The target is a 3'-5' exonuclease domain-containing protein from Pentapetalae, possibly a single domain of it: MSISIVDHELPYDSHNIYDVNFYDDQILTLVTHTPSMVDSWITEIERIHRRRLHHLVVGFDVEWRPNFHRNQDNPVATLQLCVGRRCLIFQLIHAPNIPRSLVNFLLNQNYTFVGVGIDKDVEKLEEDYNMRVGNTVDLRGLAAYCLEMVGLRNASLKGLAREVLGLEISKPKSITMSRWDYQWLSAAQIQYACVDAFVSFEIGRMLNAASY

The starting design is a minibinder of 68 residues: RPKLRDLLPENQEEYLALEAELMAKAAVAADKEGEEYGAGRRKSKANATSDSYSSELRDHFRELMARQ

Structure prediction before any mutation:
């Protein structure tokens, strides 16, 4: 498996940038809790992909601190969005407000947000932040339909990456069960959050999720 | 970890000037990035600018901190 991460070590409080290398792809990853940096990221995405805004595919994922007791209901801590080779990791839980550009981006019916179990993730985002996502496609159903393999309706993202992309991914349980609500995400958290969003994007792109 | 505000003002100006120059180069490369969305996963030579950007800015910031 070929995955690595390079920290740009930017001298700012508002954000940092990482290069996440995953096989042959380098994903430019912005980590921020600052709304204006989210505004800029969205503007850049829409500029880069201006020719396909009528059918844009967006990899979507969220993370939160695991609930270990039934009286816990930890809010979504991070939102990941990936288009092409650019990824946003927005630390919602530490943001002073939710930028309107993000609200409008998620509601845009021309954009197709893709992920495994995405409807449950969107439900949690709505409960925690009253944010809506306008158009979603679960990659399991998409892949099952496109490949005529009914078993994929129950596949993990790892299983879909193998079947659709021919790539292996893994995320250690220590990362899955980690403190996503901490102010400073580790390089490992950033690396695996980026890869999950990117793999979701790439599966959705290859299977033409926007036409589904 | 050291921040931009930890540099003397003239060194902040020098850092920001280099950053602006490198961002302009990255913007040109970004136009080609959009063309490759549906073409496949192989990296183009246009993506090499991002590697140069991160390394060059990081080294420059460290050099400025060391001067003061």
């Amino acid at each position: 498996m070929s995955i690595s991460i390079v920290d740009h070590e930017l001298p700012y409080d508002s954000h940092n940038i990482y290069d996440v290398n995953f096989y042959d792809d380098q994903i430019l990853t912005l980590v921020t809790h600052t709304p204006s940096m989210v505004d800029s990221w969205i503007t850049e995405i829409e500029r880069i992909h201006r020719r396909r805004l009528h059918h844009l595919v967006v990899g979507f994922d969220v993370e939160w601190r695991p609930n270990f007791h039934r009286n816990q209901d930890n809010p979504v801590a991070t939102l990941q969005l990936c288009v092409g080779r650019r990824c946003l990791i927005f630390q919602l839980i530490h943001a002073p407000n939710i930028p309107r550009s993000l609200v409008n981006f998620l509601l845009n019916q021309n954009y197709t947000f893709v992920g495994v179990g995405i409807d449950k993730d969107v439900e949690k985002l709505e409960e925690d932040y009253n944010m809506r996502v306008g158009n979603t496609v679960d990659l399991r159903g998409l892949a099952a339909y496109c490949l005529e393999m009914v078993g994929l309706r129950n596949a993990s993202l790892k299983g879909l990456a193998r079947e659709v992309l021919g790539l292996e991914i893994s995320k250690p349980k220590s990362i899955t069960m980690s403190r996503w609500d901490y102010q400073w995400l580790s390089a490992a958290q950033i690396q695996y959050a980026c890869v999950d969003a990117f793999v979701s994007f790439e599966i959705g792109r290859m299977l033409n999720a926007a036409s589904y | 970890r050291p921040k931009l505000r930890d540099l003397l003002p003239e060194n902040q100006e020098e850092y920001l000037a280099l950053e602006a120059e490198l961002m302009a180069k990255a913007a040109v490369a970004a136009d080609k990035e959009g063309e490759e969305y549906g073409a496949g996963r192989r990296k183009s030579k246009a993506n090499a600018t991002s590697d140069s950007y991160s390394s060059e800015l990081r080294d420059h910031f460290r050099e400025l901190m060391a001067r003061q």

The site has three parts. The target stretch from D7 to D13, mostly loop, offers acidic side chains around P11 and Y12, and meets the binder's N-terminal loop and both its helices. A basic patch, with target R47, R52 and R86 around I48, faces the later turns of helix 1. Target D19 and Q26 lie against helix 2.

All structures and outcomes here are computed by comparing predicted interfaces, and none is measured. Each variant is made from the best design so far, called the reference.

The first variant combines R1K, S50N and R58W. In the starting design, R1 forms a salt bridge with target D7, S50 only grazes the target, and R58 hydrogen bonds to the backbone of target D7 while resting on E9. After these mutations, the binder is predicted to show about the same affinity as the reference. K1 lies against target E9, N50 makes no lasting contact, and W58 hardly reaches E9, which also loses its salt bridge with binder R62. These polar links seem to be dispensable here, and the reference stays.

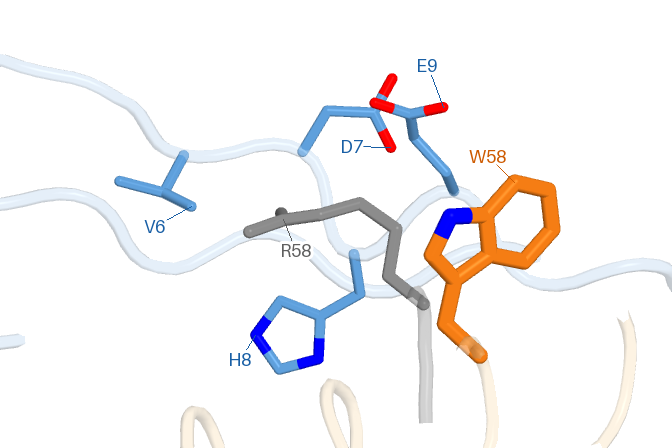
R58W beside target D7, H8 and E9, with the old side chain in gray, the new one in orange and target residues in blue. These views use one predicted model apiece and draw its polar contacts as dashes; only those that persist from model to model count as bonds in the text.

L16M changes a helix 1 leucine that only brushes target Y12. Of the two, the reference and the L16M variant, the better predicted binder is the reference, by a wide margin. The variant cannot be placed reliably on the target. So slight a contact does not explain this, although the branched leucine may help support the binder's own fold.

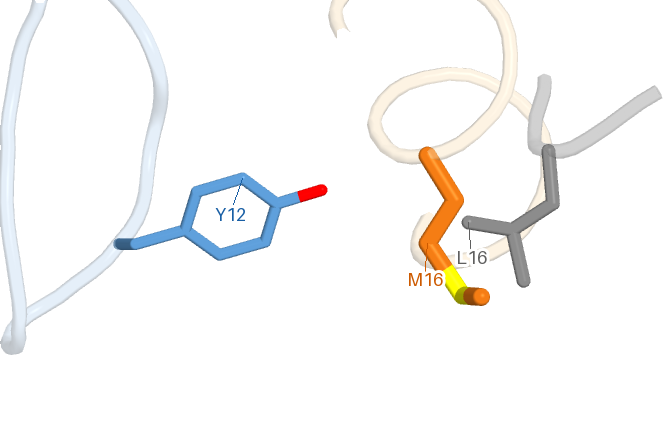
L16M and target Y12.

The next variant carries E36L, D51S and S54Y. E36, in helix 1, skims target R85. In helix 2, D51 hydrogen bonds to target Q26 but sits near the like charge of target D19, and S54 rests on target H8. Introduced into the reference, the three mutations produce a large predicted gain in binding. S51 now hydrogen bonds to both target D19 and Q26, Y54 spreads over target H8, L10, I17 and L28, and L36 has no stable partner. Relieving charge repulsion and covering a hydrophobic patch are both plausible causes, though their shares cannot be separated. This variant becomes the reference.

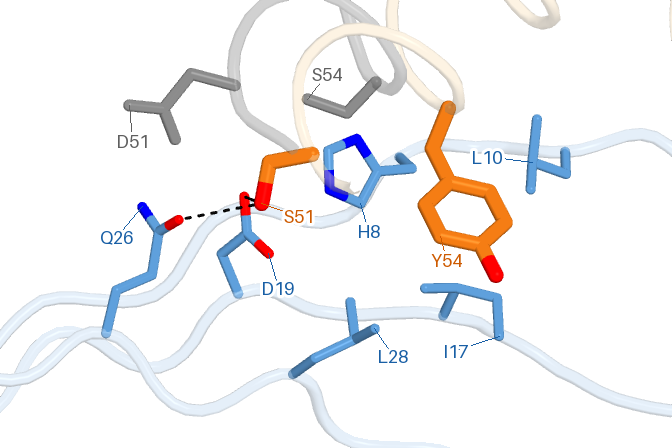
S54Y and D51S among target H8, L10, I17, D19, Q26 and L28.

N47I replaces a helix 2 asparagine that has no lasting contact with the target. After N47I, the binder is expected to show a gain in affinity over the reference. I47 packs against target Q26 and R85, and further away binder K3 gains a salt bridge with target D13. Glutamine and arginine carry methylene groups behind their polar ends, and these probably give the isoleucine a surface to bury. The mutation is carried forward.

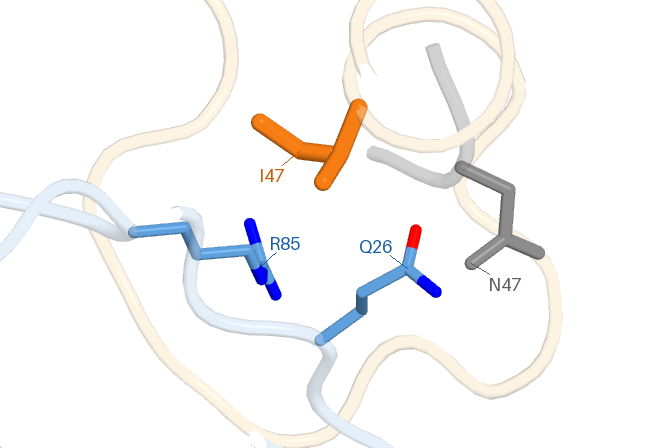
N47I with target Q26 and R85, the old binder laid onto the new pose.

K3Y, D31Q and E33G each replace a charged residue. K3 lies along target P11 and Y12 and pairs with D13, D31 pairs with target R47, and E33 rests on target I48 and pairs with R86. Between the reference and this variant, the predictions strongly favor the reference. Y3 still touches target Y12 and D13, Q31 keeps a hydrogen bond to target R47, and G33 loses contact. The salt bridges at all three positions are gone, and glycine may also loosen helix 1, but no single mutation can be assigned the loss.

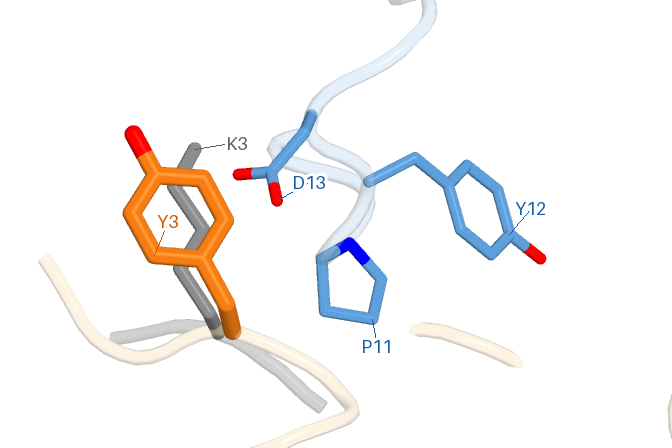
K3Y next to target P11, Y12 and D13.

Now consider E33L, A39M, A48L and Y54V together. E33 engages target I48 and R86, A39 meets target E202 through packing and a backbone hydrogen bond, A48 grazes target Q26, and Y54 covers the patch around target I17. In the reference, these mutations produce a large loss in predicted binding. No dependable bound arrangement emerges, so there are no new contacts to read. Losing the charge at 33 and the reach at 54 could both matter, as could crowding where the alanines were.

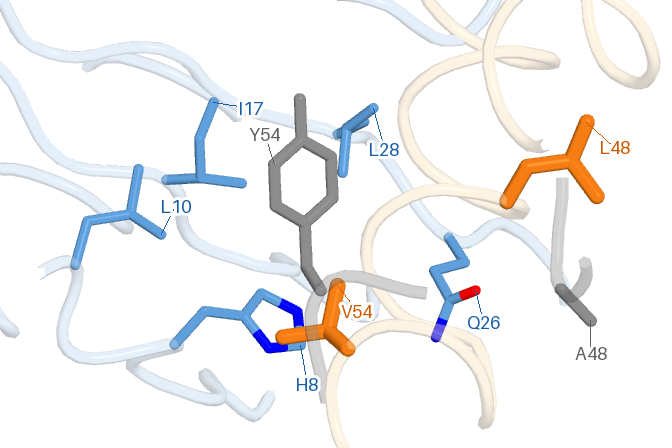
Y54V and A48L with target H8, L10, I17, Q26 and L28, the variant laid onto the earlier design's pose.

I47H, S50W, S51Q and R58H all fall in helix 2. I47 leans on target Q26 and R85, S50 skims target L28 and R86, S51 hydrogen bonds to target D19 and Q26, and R58 runs along target D7 to E9. After these mutations, the binder is predicted to show a large loss in affinity. All four new residues contact the target, W50 settling on L28 and R86, but Q51 lacks the bond to target Q26, and binder A30 leaves target I48. Bulkier side chains on this face may disturb how the whole binder sits.

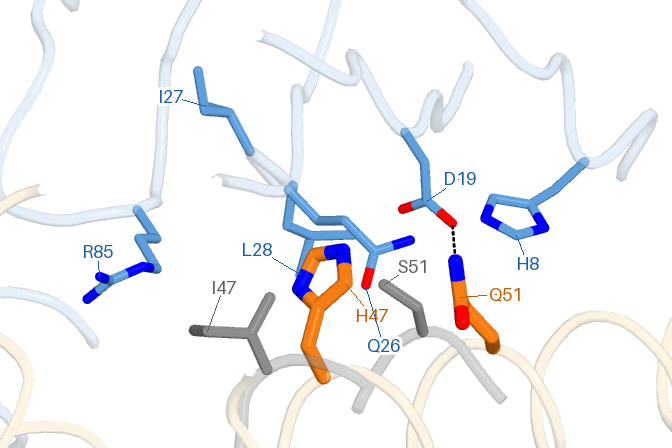
I47H and S51Q near target D19, Q26, I27, L28 and R85.

Another variant joins G34D, L36E and S50I. G34 offers target R52 a backbone hydrogen bond, while L36 brushes target R85 and S50 brushes target L28 and R86. Of the two designs, the better predicted binder is the variant. D34 forms a salt bridge with target R52, hydrogen bonds to H49 and packs against I48. The backbone of E36 bonds to target R85, whereas I50 remains marginal. Added negative charge plausibly suits this basic patch, and all three mutations enter the reference.

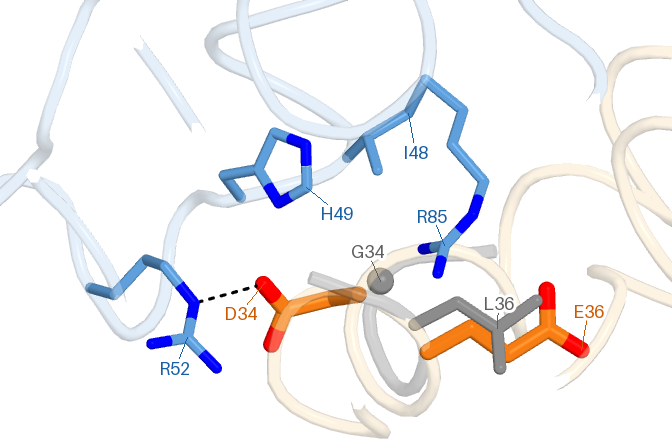
G34D and L36E facing target I48, H49, R52 and R85.

L4F, R41S and I47V come next. L4 rests on target P11 and shares a backbone hydrogen bond with it, the loop residue R41 contacts target L165 and L167, and I47 touches target Q26, L28 and R85. Introduced into the reference, they produce essentially no net change in modelled binding. F4 adds contact with target Y12 as binder Y15 loses it, S41 gives up the leucines, and V47 keeps only target Q26. The contacts surrendered may be minor or offset by others. The reference is unchanged.

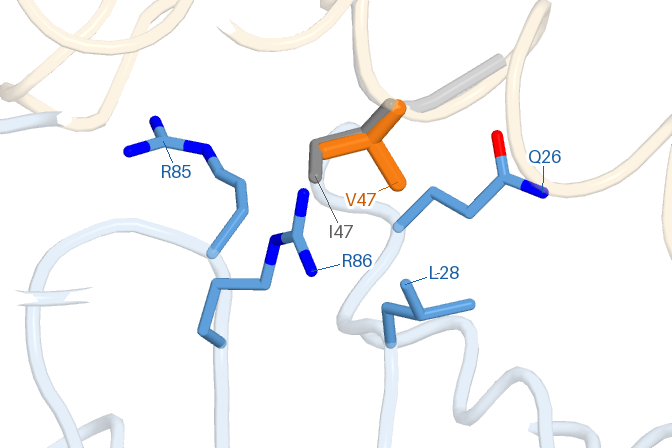
I47V with target Q26, L28, R85 and R86.

K3R, R5S and R58T alter residues around the target's acidic loop. K3 contacts target P11 and the Y12 backbone, R5 pairs with target D13, and R58 lies on target H8 and E9. After these mutations, predicted affinity is about level with the reference, which is retained. R3 forms a salt bridge with target D13, S5 falls out of contact, and T58 scarcely reaches the loop. One basic residue may be able to stand in for another at target D13.

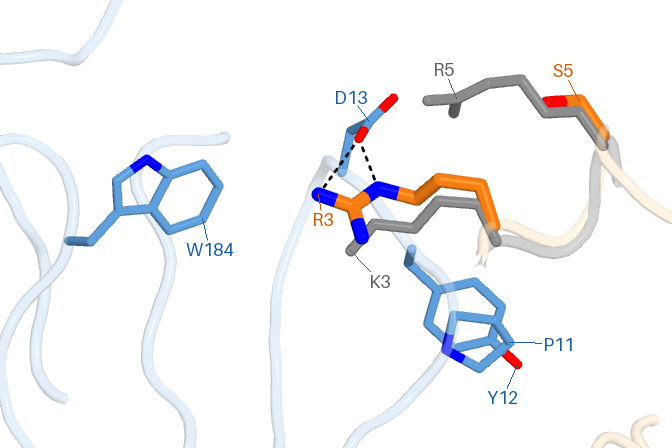
K3R and R5S with target P11, Y12, D13 and W184.

E33V alone replaces the glutamate that packs against target I48 and forms a salt bridge with R86. Of the reference and the E33V variant, the reference is expected to bind better. V33 makes no lasting contact, and its neighbor D34 loses its packing on target I48 and its hydrogen bond to H49. This isolates position 33, where the length and charge of glutamate appear to count. Valine's poor fit to helices may add to the cost.

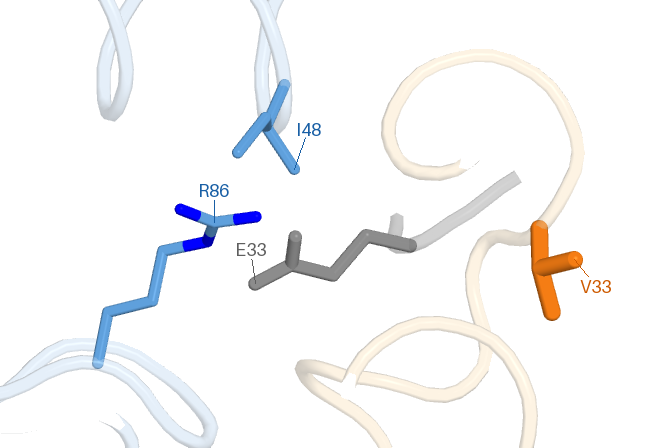
E33V beside target I48 and R86.

E33W is then combined with A48H and Y54M. As before, E33 meets target I48 and R86, A48 grazes target Q26, and Y54 covers target H8, L10, I17 and L28. Placed in the reference, these mutations produce a loss in predicted binding. W33 finds no stable partner, H48 stays peripheral, and M54 keeps only target H8 and I17. Binder D34 again lets go of target I48 and H49. The resemblance to E33V suggests position 33 as a cause, without proving it.

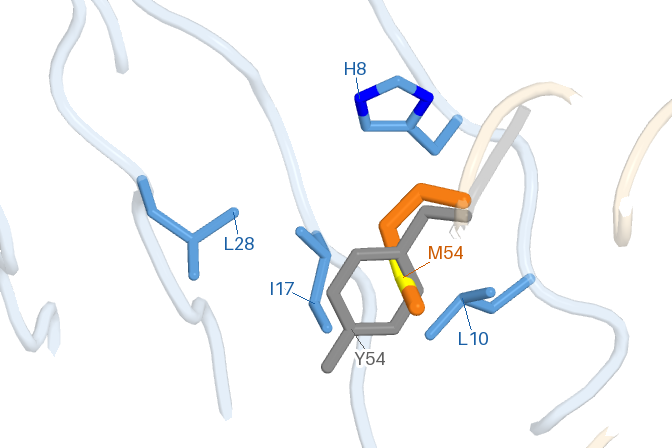
Y54M, one of this variant's three mutations, with target H8, L10, I17 and L28.

L4F on its own changes the leucine that sits on target P11 and bonds to its backbone. After L4F, the binder is predicted to show rough parity in affinity with the reference. The backbone bond persists, and F4 reaches target Y12 while binder Y15 loses its hold on that residue. This looks like one contact traded for another, and the reference keeps its leucine.

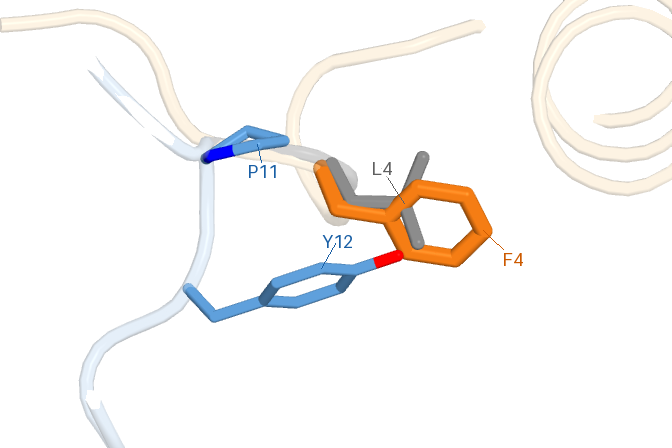
L4F against target P11 and Y12.

Take next L8T, E19D, G38R and R58K. In the binder, L8 is a loop residue without a steady partner, E19 hydrogen bonds to target Y12, G38 skims target R205, and R58 rests on target H8 and E9. Of the two designs, the variant is the better predicted binder. K58 adds a salt bridge with target E9 and a hydrogen bond to the D7 backbone. Binder D19 keeps the bond to target Y12, against which binder L16 now packs, and T8 stays out of contact. R38 sits near the like charges of target R51 and R52, although binder D34 gains a salt bridge with R51. The new charge pairs may account for the gain, but none of the mutations is isolated. All four are carried forward.

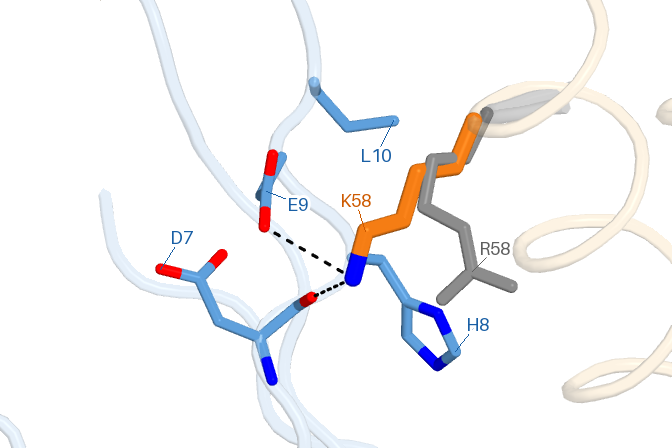
R58K alongside target D7, H8, E9 and L10.

Y54M is now made singly, replacing the ring that spans target H8, L10, I17 and L28. Introduced into the reference, it produces little net change in computed binding, and the tyrosine stays. M54 holds target H8 and I17, while binder I50 takes up target L28. A long hydrophobic side chain therefore seems sufficient here. This also points away from Y54M as the cause of the loss seen with E33W and A48H, though the reference has changed since then.

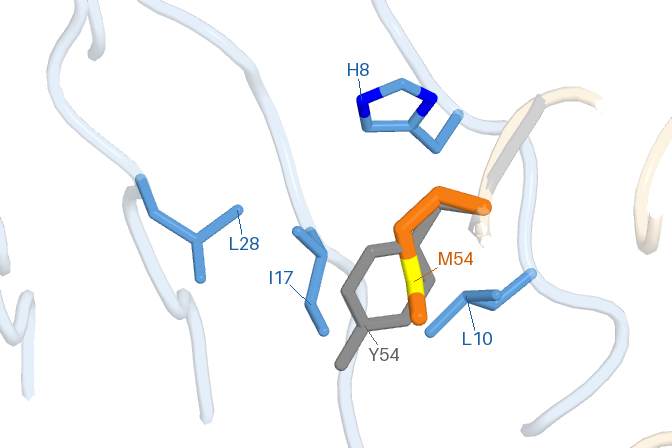
Y54M as a single mutation, with target H8, L10, I17 and L28.

The following variant has K3R, E13Q and K58R. K3 contacts target P11 and Y12 and pairs with D13, binder E13 has no lasting target contact, and K58 pairs with target E9 and bonds to the D7 backbone. After these mutations, the binder is expected to roughly match the reference in affinity, and they are not kept. R3 retains the salt bridge, Q13 remains uninvolved, and R58 keeps the backbone bond without the charge pair. That cautions against crediting the earlier gain to K58 alone.

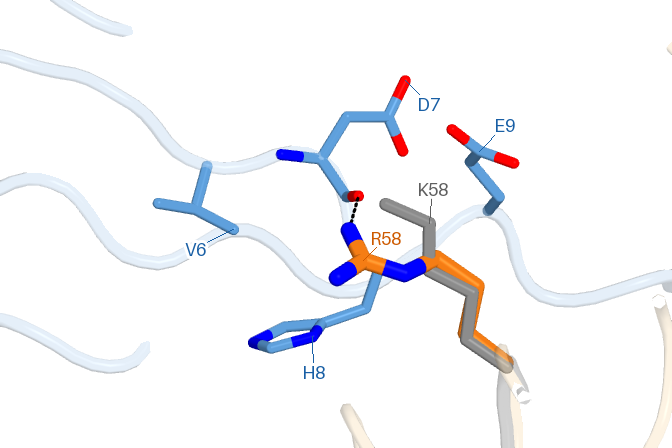
K58R near target V6, D7, H8 and E9.

Y15K replaces a helix 1 tyrosine that lies against target P11. Of the reference and the Y15K variant, the better modelled binder is the reference. K15 only grazes target P11 and Y12, and binder L16 loses its packing on Y12. Aromatic rings stack well on proline, and a flexible, charged lysine probably cannot supply the same surface.

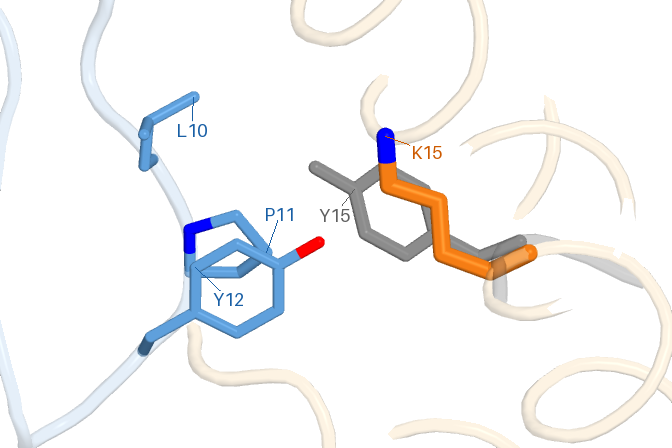
Y15K with target L10, P11 and Y12.

R1H changes the N-terminal arginine, which pairs with target D7 and rests on E9. Introduced into the reference, R1H produces no appreciable change in predicted binding. H1 keeps the contact with target E9 and loses the salt bridge, which is probably worth little at an exposed, mobile chain end. The arginine is retained.

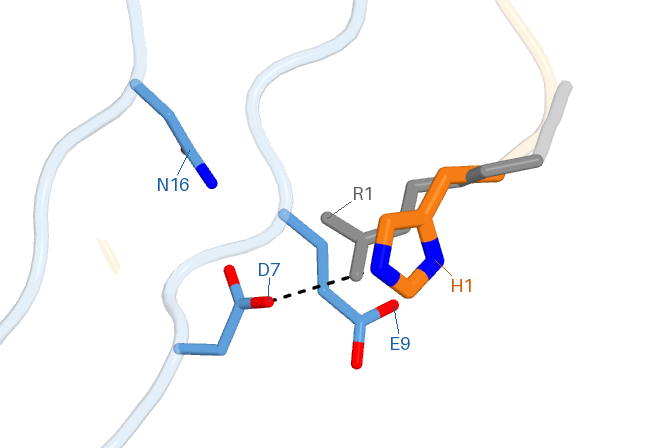
R1H near target D7, E9 and N16.

The best design overall carries L8T, E19D, G34D, G38R, N47I, S50I, D51S, S54Y and R58K, with position 36 back at its original glutamate. It is predicted to bind far better than the start, and its interface is modelled with confidence. Its sequence is: RPKLRDLTPENQEEYLALDAELMAKAAVAADKEDEEYRAGRRKSKAIATISSYYSELKDHFRELMARQ

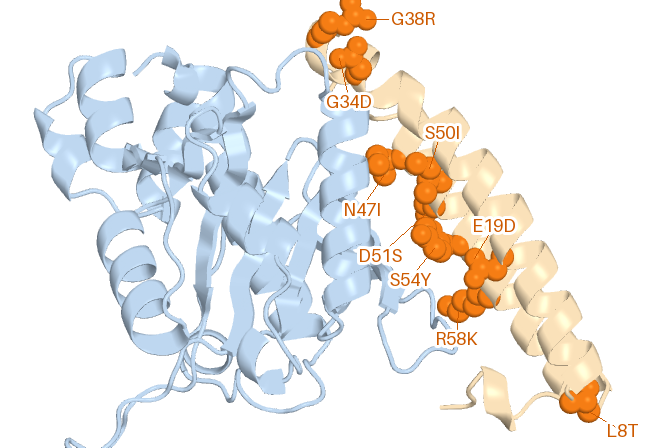
The whole final complex, with the target in pale blue, the binder in pale orange and the side chains that differ from the start as orange spheres.

Against the target's basic patch, the predictions favor an acidic face on helix 1: binder D31 for target R47, E33 for target R86, and D34 for target R51 and R52. The evidence is most direct for E33. Binder Y37 packs broadly nearby, though it is never varied. On helix 2, they favor an aliphatic residue at 47 against target Q26 and R85, a small, neutral hydrogen bonding residue at 51 opposite target D19, and tyrosine or methionine at 54 over target H8 and I17. The preference at 51 rests on combined mutations only. At target P11 and Y12, they favor keeping the binder's aromatic Y15 and its neighbor L16.

Binder positions 1, 4, 5 and 58 accept the tested substitutions in several variants with little predicted effect, so a visible salt bridge is not always an important one. The changes to avoid, on these predictions, are replacing E33, putting lysine at 15 or methionine at 16, and probably also setting an acid opposite target D19 or enlarging several side chains at once around binder positions 47 to 51.